Notebook: a 64-residue minibinder against a dihydrofolate reductase family protein

The target is a dihydrofolate reductase family protein from Rhodobacterales; the sequence may be one domain of it.

Target sequence: MPTGHIMMAMTLDGFVARPNHSLDWLFKQPTTAEEHGFSEFMDSIDVLVMGSGSLKTVMGFDEWPYQKPVIVLSRSMTKADLPDVLHDKVEFSTATPEGLWEELGERGINRVYVDGGAIIRSFLKAGFVQDMKIGMIPILIGAGIRIFGDNERDIDLELVSSKAMKSGSVELIYKVKTQ

Starting binder sequence: MKRTFKEILEIVAELRVEGSSPESQERIAELMEEAFADSPPSTGPVFAYEGLIDKRVEELRAER

Folding the sequences together gives this model.
């Protein structure tokens, strides 16, 4: 069975965006993808799983940024919604998290990058997230959108590593404890 | 007139090659905010696109 992996940044007070979805707090940082280890993270995973919201954001750009296959969980979007240049890079699925995991396991896919707020919450709830890499950004914004919320039960974590970065951010790697 | 990400990427990469100043960092922040004006649902896309900028910075430094 595959393992799910998360990588994201958040404010010290636990937000991933302002209430209006702005990421201006992140862009103020003098940091790079290299400092946060994004290339190494991407090298470690086999496929990305994301929601339609994440896909629509990336489709608005004139560059496709992913070097691994992308699976989009959506009940409404299909290949017909994609420009032709993306047809070999993106596949759509209506599967549940459990159904998708079984399918990916049968395909020999091992490590899955899980991205997008609703997708992350769903896969955490299903118990499919093995670990997370969090860039803790040195800012308090006071209000915003949380990625971790509505957990019906506590989810225990084990610290794997922490690294203070020159920018003032802290890289935190946590393993999710299984029940 | 709204710039494409390719246009923003080039400007940001050039600013980063020139060095880090408060003025250049403020300009980079404005350009990145423009690029992501339609807000992604997570910070993941930002890291992915920052990876493209990192590659362009490496290319520009190698041309010296």
């Amino acid at each position: 069975m595959p393992t799910g992996h998360i990588m994201m940044a958040m404010t010290l007070d636990g937000f991933v965006a302002r209430p209006n979805h702005s990421l201006d707090w992140l862009f103020k940082q003098p940091t790079t993808a290299e400092e946060h280890g994004f290339s190494e993270f991407m090298d470690s995973i086999d496929v990305l799983v994301m929601g339609s919201g994440s896909l629509k954001t990336v489709m608005g750009f004139d560059e496709w940024p992913y070097q691994k296959p992308v699976i989009v969980l959506s009940r409404s979007m299909t290949k017909a919604d994609l420009p032709d240049v993306l047809h070999d890079k993106v596949e759509f699925s209506t599967a549940t998290p459990e159904g998708l995991w079984e399918e990916l396991g049968e395909r020999g896919i091992n490590r899955v990058y899980v991205d997008g707020g609703a997708i992350i919450r769903s896969f955490l709830k299903a118990g499919f997230v093995q670990d997370m890499k969090i860039g803790m950004i040195p800012i308090l914004i006071g209000a915003g959108i949380r990625i971790f919320g509505d957990n019906e039960r506590d989810i225990d974590l084990e610290l794997v590593s922490s690294k203070a970065m020159k920018s003032g951010s802290v890289e935190l790697i946590y393993k999710v404890k299984t029940q | 007139m709204k710039r494409t990400f390719k246009e923003i990427l080039e400007i940001v990469a050039e600013l980063r090659v020139e060095g880090s100043s408060p003025e250049s960092q403020e300009r980079i922040a404005e350009l990145m905010e423009e690029a992501f004006a339609d807000s992604p649902p997570s910070t993941g896309p930002v890291f992915a696109y920052e990876g493209l900028i990192d590659k362009r910075v490496e290319e520009l430094r190698a041309e010296r």

Every structure here is a computed model, and whether a change helps or hurts binding is likewise a computed prediction that no experiment has checked.

Trial 1. If this binder is edited by Ser39Gln and Phe47Val, it is predicted to bind the target less strongly, so the starting design remains the parent sequence. Phe47, in the binder's third helix, lies against the target's Met7, Met8, Ala9, His36 and Phe38; Val47 keeps only Phe38. In the loop before that helix, Ser39 hydrogen-bonds to the backbone of the target's His21, while Gln39 rests on Thr57 and Phe61 instead. The smaller side chain at 47 probably leaves a hydrophobic patch poorly covered, though the two swaps are not separated.

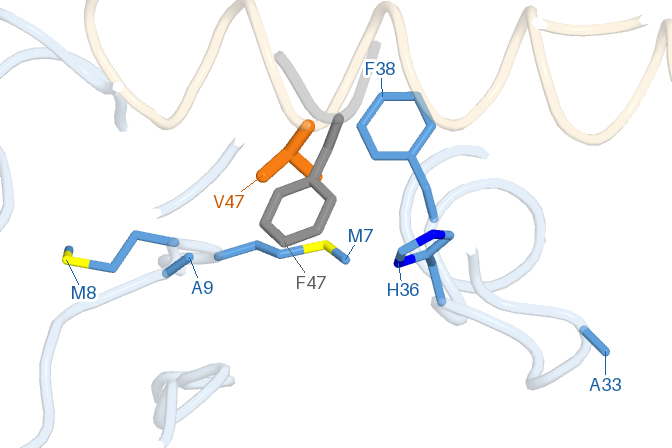
Close-up of Phe47Val, with the old side chain in gray, the new one in orange and the target's residues, among them Met7, Met8, Ala9, His36 and Phe38, in blue. In every panel, a dashed line is a polar contact in that particular model; a bond that most other predictions lack is treated as absent in the text.

Trial 2. If Ala29Gly is engineered into this binder, the target is predicted to find it a tighter partner, and the edited design becomes the parent sequence. Ala29, in the second helix, sits on the target's Phe27, and Gly29 hardly reaches it. Elsewhere, binder Phe5 gains Gly60, Phe36 gains Thr57 and Pro45 gains Ser54, while Thr4 and the backbone of Phe5 lose hydrogen bonds to Asp62. These contacts do not clearly explain the gain; less bulk beside Phe27 may let the neighbors settle better.

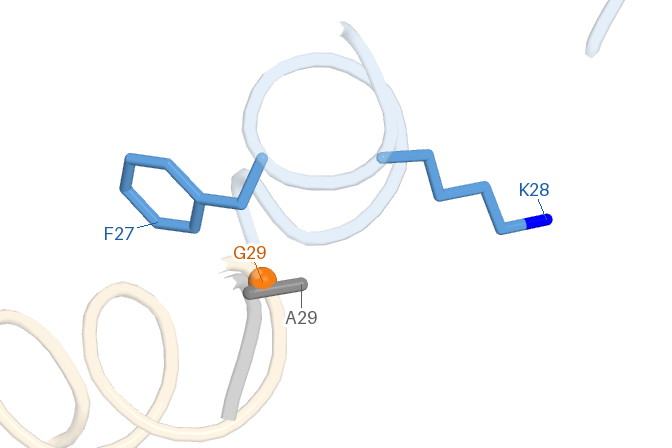
Close-up of Ala29Gly beside the target's Phe27 and Lys28.

Trial 3. It would seem that Phe5Gln leaves predicted affinity for the target about where it was, and the parent sequence stands. Phe5, in the first helix, touches the target's Gly60 and Phe61; Gln5 keeps Phe61 alone. In the same model the backbone of binder Lys6 gains a hydrogen bond to Asp62, Pro40 meets Thr57, and the backbone of Pro41 pairs with that of Gly117. These additions may offset the lost aromatic contact.

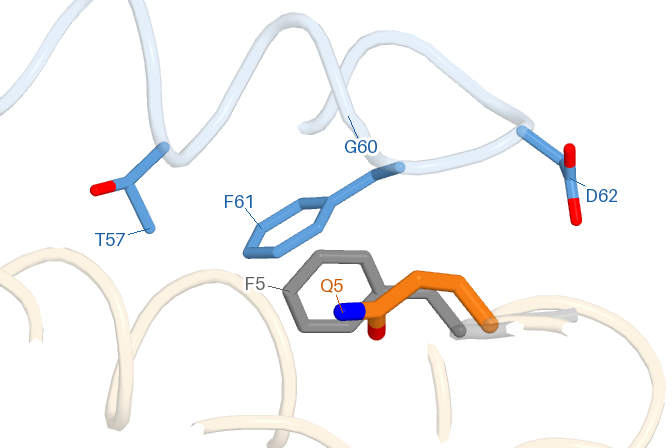
Close-up of Phe5Gln near the target's Thr57, Gly60, Phe61 and Asp62.

Trial 4. If the parent sequence is edited by Glu50Asp and Leu52Ile, both in the third helix, it is predicted to bind the target far less strongly, and neither swap is kept. Glu50 lies on the target's Ala33; the shorter Asp50 only grazes Thr31 and His36. Leu52 covers Phe61, Glu63 and Pro65, and Ile52 gives up Phe61. Binder Phe5, Phe36 and Pro45 also lose their contacts with Gly60, Thr57 and Ser54. Reduced contact is a likely cause, but the pair cannot be divided.

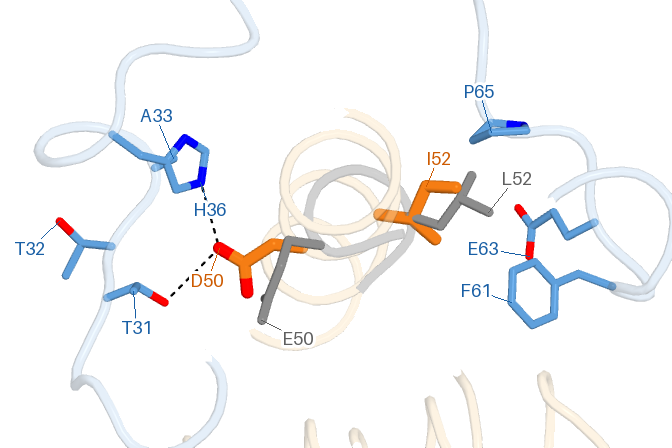
Close-up of Glu50Asp and Leu52Ile near the target's Ala33, His36, Phe61, Glu63 and Pro65.

Trial 5. If Arg16Tyr and Pro41Asn are engineered into this binder, the target is predicted to find it a largely unchanged partner, so the parent sequence is retained. In the first helix, Arg16 hydrogen-bonds to the backbone of the target's Thr31, whereas Tyr16 rests on Thr32. In the loop, Pro41 touches Ala17 and His21; Asn41 hydrogen-bonds to the backbone of His21 and also meets Leu23. Each swap exchanges one modest contact for another, which may be why the prediction hardly moves.

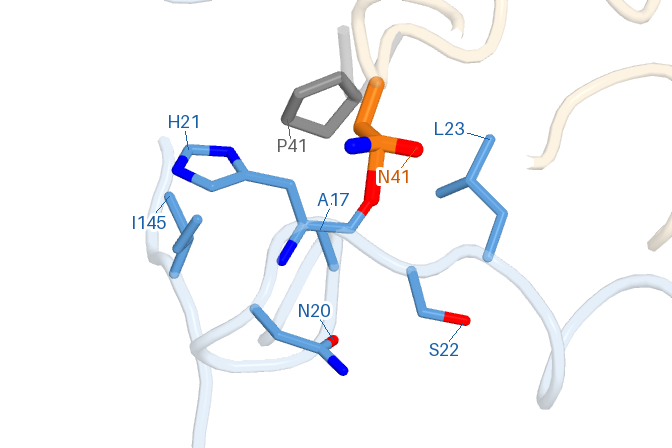
Close-up of Pro41Asn near the target's Ala17, His21 and Leu23.

Trial 6. It would seem that Glu33Lys leaves predicted affinity about where it was, and the parent sequence is unaltered. Glu33, in the second helix, contacts the target's Asp24 and Phe27, although it and Asp24 are both negatively charged. Lys33 removes that clash of charge but makes only slight contact with either residue. The electrostatic relief and the thinner contact may cancel out.

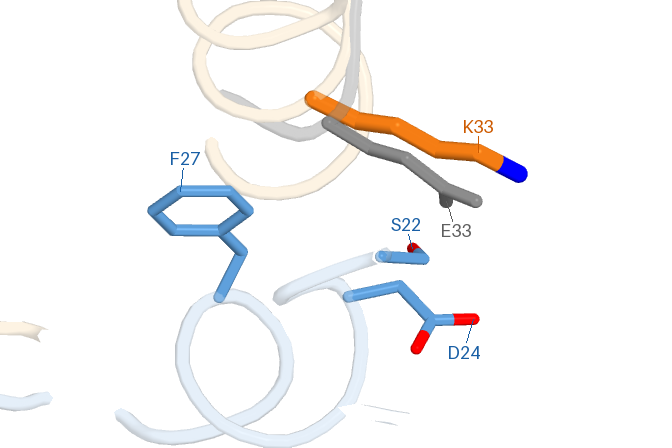
Close-up of Glu33Lys near the target's Ser22, Asp24 and Phe27.

Trial 7. If the parent sequence is edited by Val46Leu and Tyr49His, it is predicted to bind the target less strongly, and both third-helix swaps are dropped. Val46 lies on the target's Leu26 and Phe27, and the larger Leu46 adds Leu23. Tyr49 and His49 both touch Phe61. Meanwhile binder Thr43 loses its hydrogen bond to the backbone of Ala9, and Phe47 also leaves Ala9. Weakened contact at Ala9 may outweigh what Leu46 gains; which swap is responsible stays open.

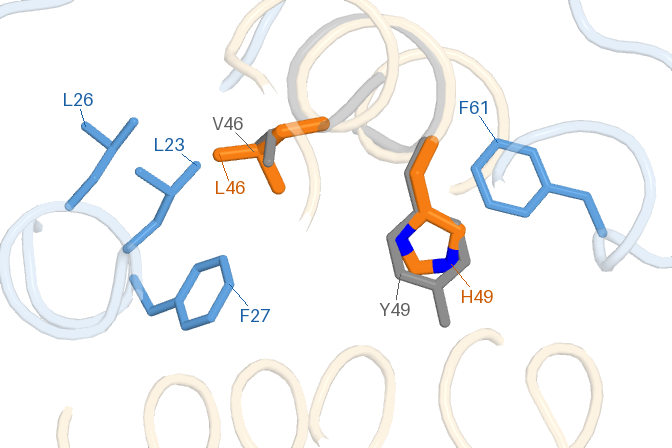
Close-up of Val46Leu and Tyr49His near the target's Leu23, Leu26, Phe27 and Phe61.

Trial 8. If Thr43Gln and Gly51Ala are engineered into this binder, the target is predicted to find it a tighter partner, and both swaps enter the parent sequence. At the start of the third helix, Thr43 touches the target's Ala9 and hydrogen-bonds to its backbone. Gln43 keeps both, adds a hydrogen bond to the backbone of Val16, and reaches Met8, Leu23 and Leu26. Gly51 barely meets Ala33, while Ala51 lies on Phe38. The longer polar side chain at 43 plausibly helps, but the credit is shared.

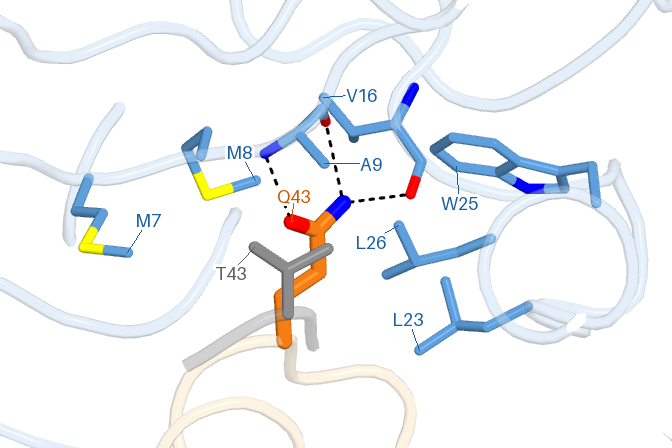
Close-up of Thr43Gln near the target's Met8, Ala9, Val16, Leu23 and Leu26.

Trial 9. It would seem that Phe5Met and Glu33Met together leave predicted affinity for the target lower, so the parent sequence is kept. Met5 holds on to the target's Phe61 and gains a backbone hydrogen bond to Asp62, but loses Gly60. Met33 keeps Asp24 and Phe27 and no longer sets a negative charge beside Asp24. Binder Gln25 loses its contact with Lys28 and its hydrogen bond to that residue's backbone, which may contribute. The pair alone does not show which swap costs more.

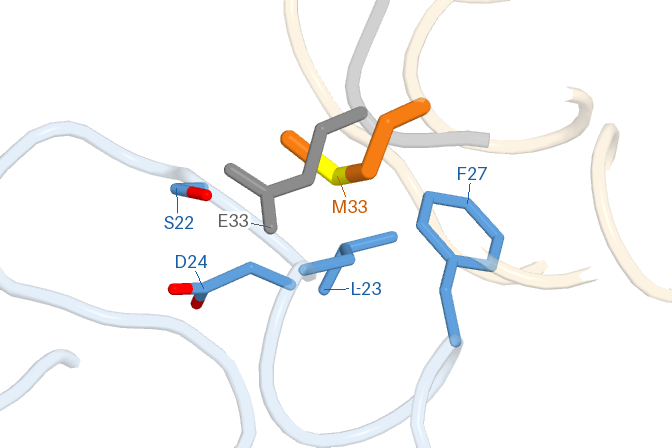
Close-up of Glu33Met near the target's Ser22, Leu23, Asp24 and Phe27.

Trial 10. If the parent sequence is edited by Phe36Asn and Ala48Leu, it is predicted to bind the target far less strongly, and it goes forward without them. Phe36, in the second helix, covers the target's Phe27, Thr57 and Phe61; Ala48, in the third, fits against Phe38, Pro65 and Tyr66. The edited design's placement on the target is too uncertain to read contacts from. Replacing an aromatic ring with a small polar group in a hydrophobic patch is a plausible cause, but Leu48 may share it.

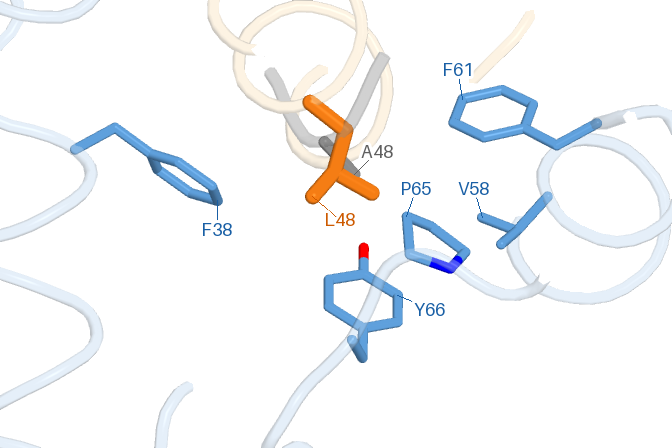
Close-up of Ala48Leu near the target's Phe38, Val58, Phe61, Pro65 and Tyr66.

Trial 11. If Phe5Met is engineered into this binder, the target is predicted to find it a looser partner, and Phe5 stays in the parent sequence. Met5 again keeps the target's Phe61 and loses Gly60, while the backbones of Met5 and Lys6 and the side chain of Thr4 all hydrogen-bond to Asp62. Gln25 once more loses Lys28. The contacts do not settle the matter: Gln5 also lost Gly60, yet was predicted neutral in an earlier parent. Met5 alone is enough for a decline, so it may account for much of trial 9.

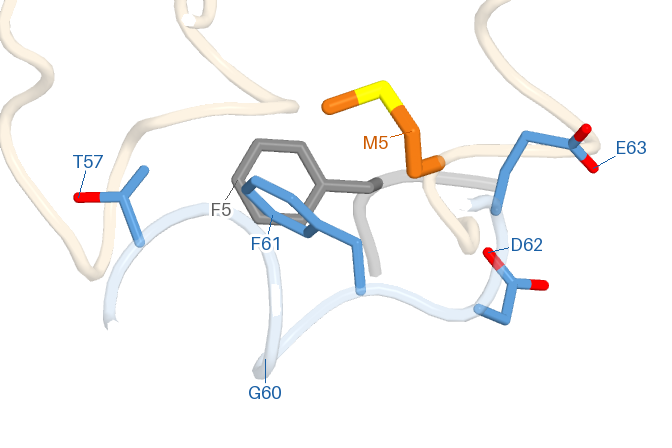
Close-up of Phe5Met near the target's Gly60, Phe61, Asp62 and Glu63.

Trial 12. It would seem that Pro41Gly and Glu50Met together leave predicted affinity for the target higher, and the parent sequence now carries both. Pro41 touches the target's His21; Gly41 instead forms a backbone-to-backbone hydrogen bond with it. Glu50 only grazes Thr31 and His36, whereas Met50 lies on Thr32 and Ala33. Nearby, binder Ser39 gains a hydrogen bond to Thr57. A hydrophobic side chain probably suits the surface at Ala33 better than a charged one, though the two swaps are not tested apart.

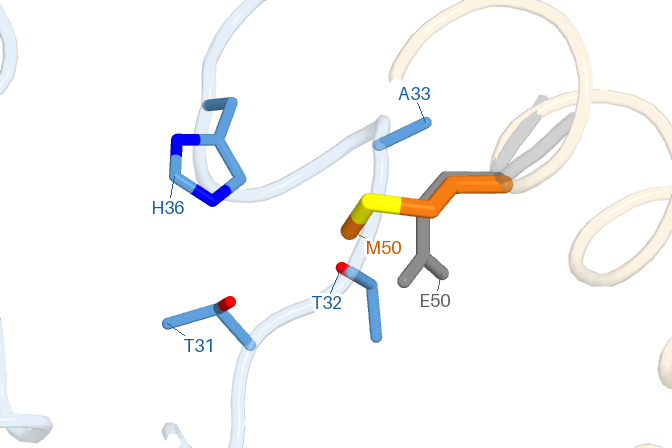
Close-up of Glu50Met near the target's Thr31, Thr32, Ala33 and His36.

Trial 13. If the parent sequence is edited by Glu33Lys and Pro45Asn, it is predicted to bind the target less strongly, and neither swap is adopted. Pro45, early in the third helix, lies on the target's Ser54, Thr57 and Val58. Asn45 trades that contact for hydrogen bonds to the backbone of Ser54 and to Tyr66. Gly41 and Ser42 lose their hydrogen bonds to His21 and Ser54. Since Glu33Lys alone was predicted neutral in an earlier parent, the lost hydrophobic contact at 45 is the likelier cause.

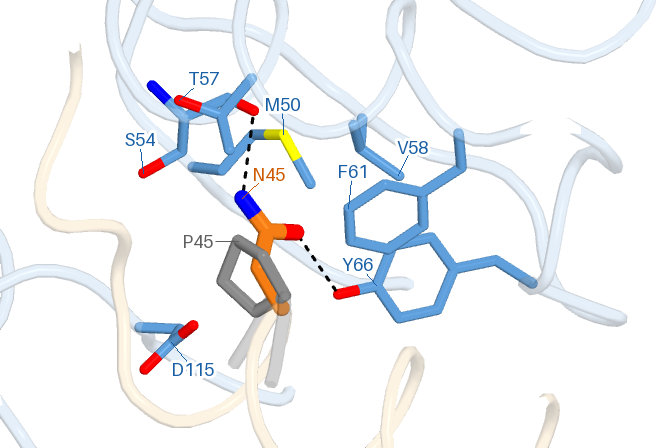
Close-up of Pro45Asn near the target's Ser54, Thr57, Val58 and Tyr66.

Trial 14. If Ala51Asp is engineered into this binder, the target is predicted to find it a nearly unchanged partner, and Ala51 remains in the parent sequence. Both side chains touch the target's Phe38. Binder Lys55, further along the same helix, loses its salt bridge with Glu63. The retained contact with Phe38 may explain why so little changes, and that salt bridge appears to count for little in the prediction.

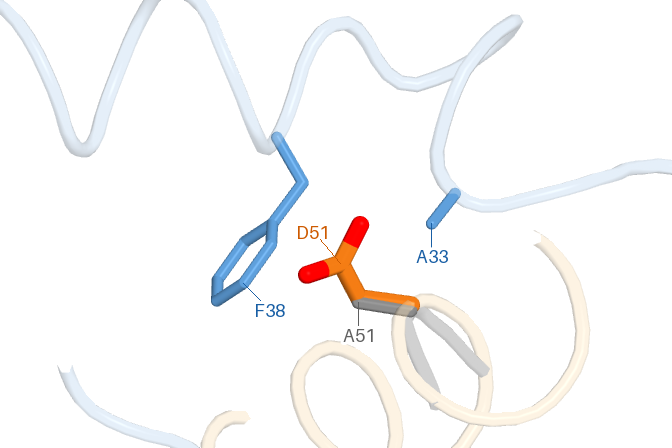
Close-up of Ala51Asp near the target's Ala33 and Phe38.

Trial 15. It would seem that Ser39Thr and Ala48Tyr together leave predicted affinity for the target lower, so the parent sequence holds. Thr39 still touches the target's Thr57 but loses the hydrogen bond to it. Tyr48 keeps Phe38, Pro65 and Tyr66 and adds Met42, yet binder Leu52 loses Phe61, Glu63 and Pro65. The bulk of Tyr48 may displace that neighbor, although Thr39 could also contribute.

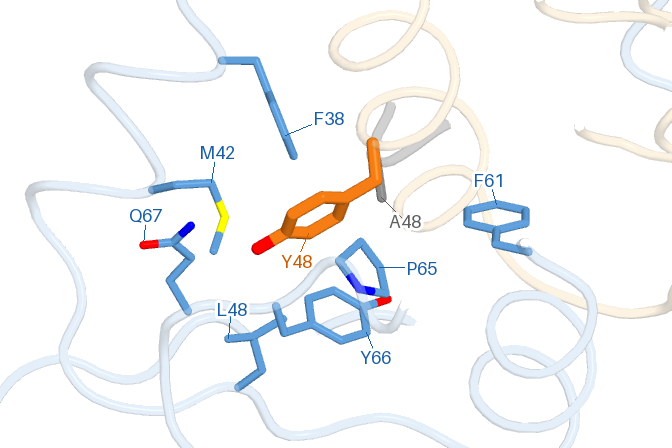
Close-up of Ala48Tyr near the target's Phe38, Met42, Pro65 and Tyr66.

Trial 16. If the parent sequence is edited by Met50Leu, it is predicted to bind the target about as strongly, and Met50 is retained. Met50 lies on the target's Thr32 and Ala33; Leu50 keeps Ala33 only. Both side chains are hydrophobic and of similar size, which probably explains the small difference.

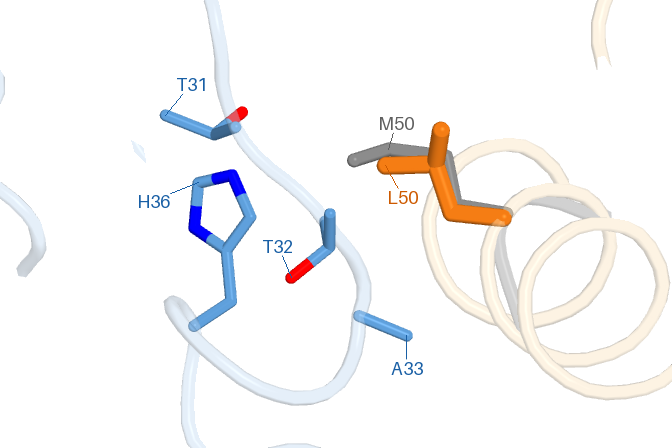
Close-up of Met50Leu near the target's Thr31, Thr32, Ala33 and His36.

Trial 17. If Phe47Tyr and Ala48Phe are engineered into this binder, the target is predicted to find it a looser partner, and the parent sequence keeps Phe47 and Ala48. Tyr47 retains the target's Met7, His36 and Phe38 and adds a hydrogen bond to the backbone of Ala9. Phe48 adds Met42, Leu48 and Tyr113. Against these gains, binder Leu52 loses Pro65 and Asp54 loses Ala33. As with Tyr48, a large ring at 48 may disturb its neighbors, but Tyr47 is not cleared.

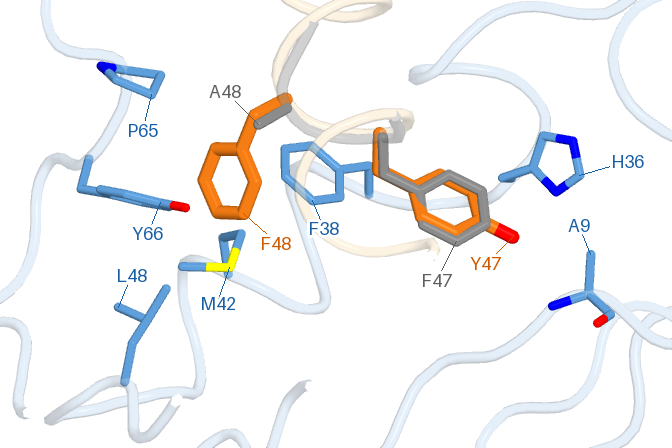
Close-up of Phe47Tyr and Ala48Phe near the target's Ala9, Phe38, Met42, Leu48 and Tyr66.

Trial 18. It would seem that Leu52His leaves predicted affinity for the target about where it was, and Leu52 stays in the parent sequence. Leu52 touches the target's Phe61, Glu63 and Pro65; His52 loses Phe61 and keeps the other two. Gly41's backbone hydrogen bond to His21 and Lys55's salt bridge with Glu63 also disappear. The retained contacts may be sufficient, though the listed losses would not by themselves suggest a neutral result.

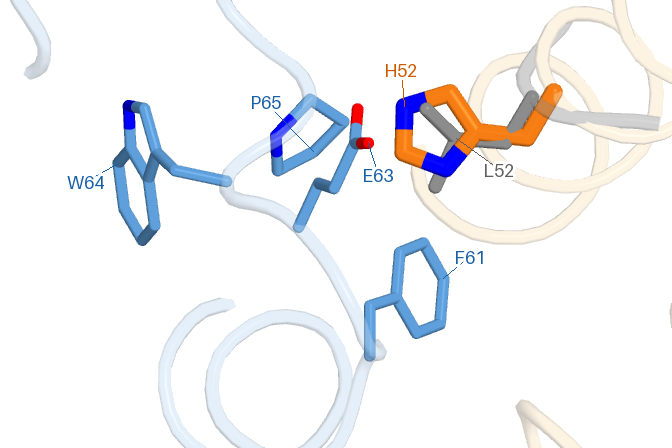
Close-up of Leu52His near the target's Phe61, Glu63 and Pro65.

The best design overall is the one from trial 12, predicted to bind far more strongly than the starting design. It carries Ala29Gly, Pro41Gly, Thr43Gln, Glu50Met and Gly51Ala.

Best binder sequence: MKRTFKEILEIVAELRVEGSSPESQERIGELMEEAFADSPGSQGPVFAYMALIDKRVEELRAER

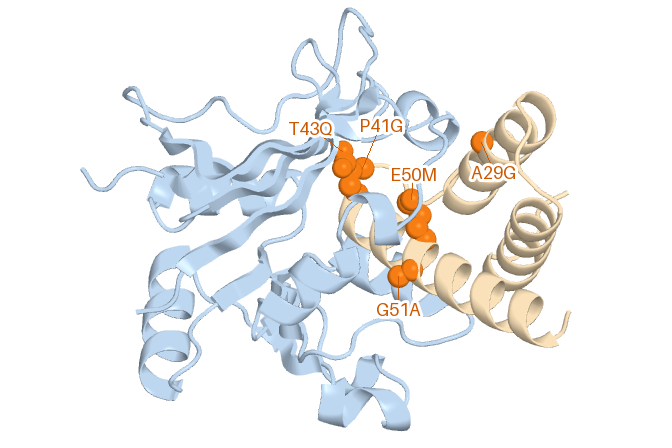
The whole final complex, with the target in pale blue, the binder in pale orange and the side chains that differ from the start as orange spheres.

What this target wants from a binder, as far as the predictions go, is a hydrophobic third helix with well-fitted side chains, supported by the second helix and the loop between them. They favor Phe47 against the target's Met7, His36 and Phe38, and Phe36 against Phe27, Thr57 and Phe61, though both were changed only alongside other residues. Pro45 appears to suit Ser54, Thr57 and Val58 better than Asn does. Position 48 seems to need a small residue: Leu, Tyr and Phe all appear in weaker designs, but always with a second swap.

At position 50, Met and Leu are predicted to serve equally well, and a hydrophobic residue looks preferable to an acid beside Ala33. Gln43 is favored for combining contact with hydrogen bonds to the backbones of Ala9 and Val16, with credit shared with Ala51. Gly29 is the one gain seen from a single swap. Gly41 fits near His21, but its benefit is not separated from that of Met50.

Some positions look tolerant. Glu33 can become Lys, Ala51 can become Asp and Leu52 can become His with little predicted change. Position 5 is less simple, since Phe and Gln appear comparable while Met is disfavored. The predictions advise against bulk at 48, against trimming Phe47, and against judging a swap by its new contacts alone, because several weaker designs gained contacts while their neighbors lost them.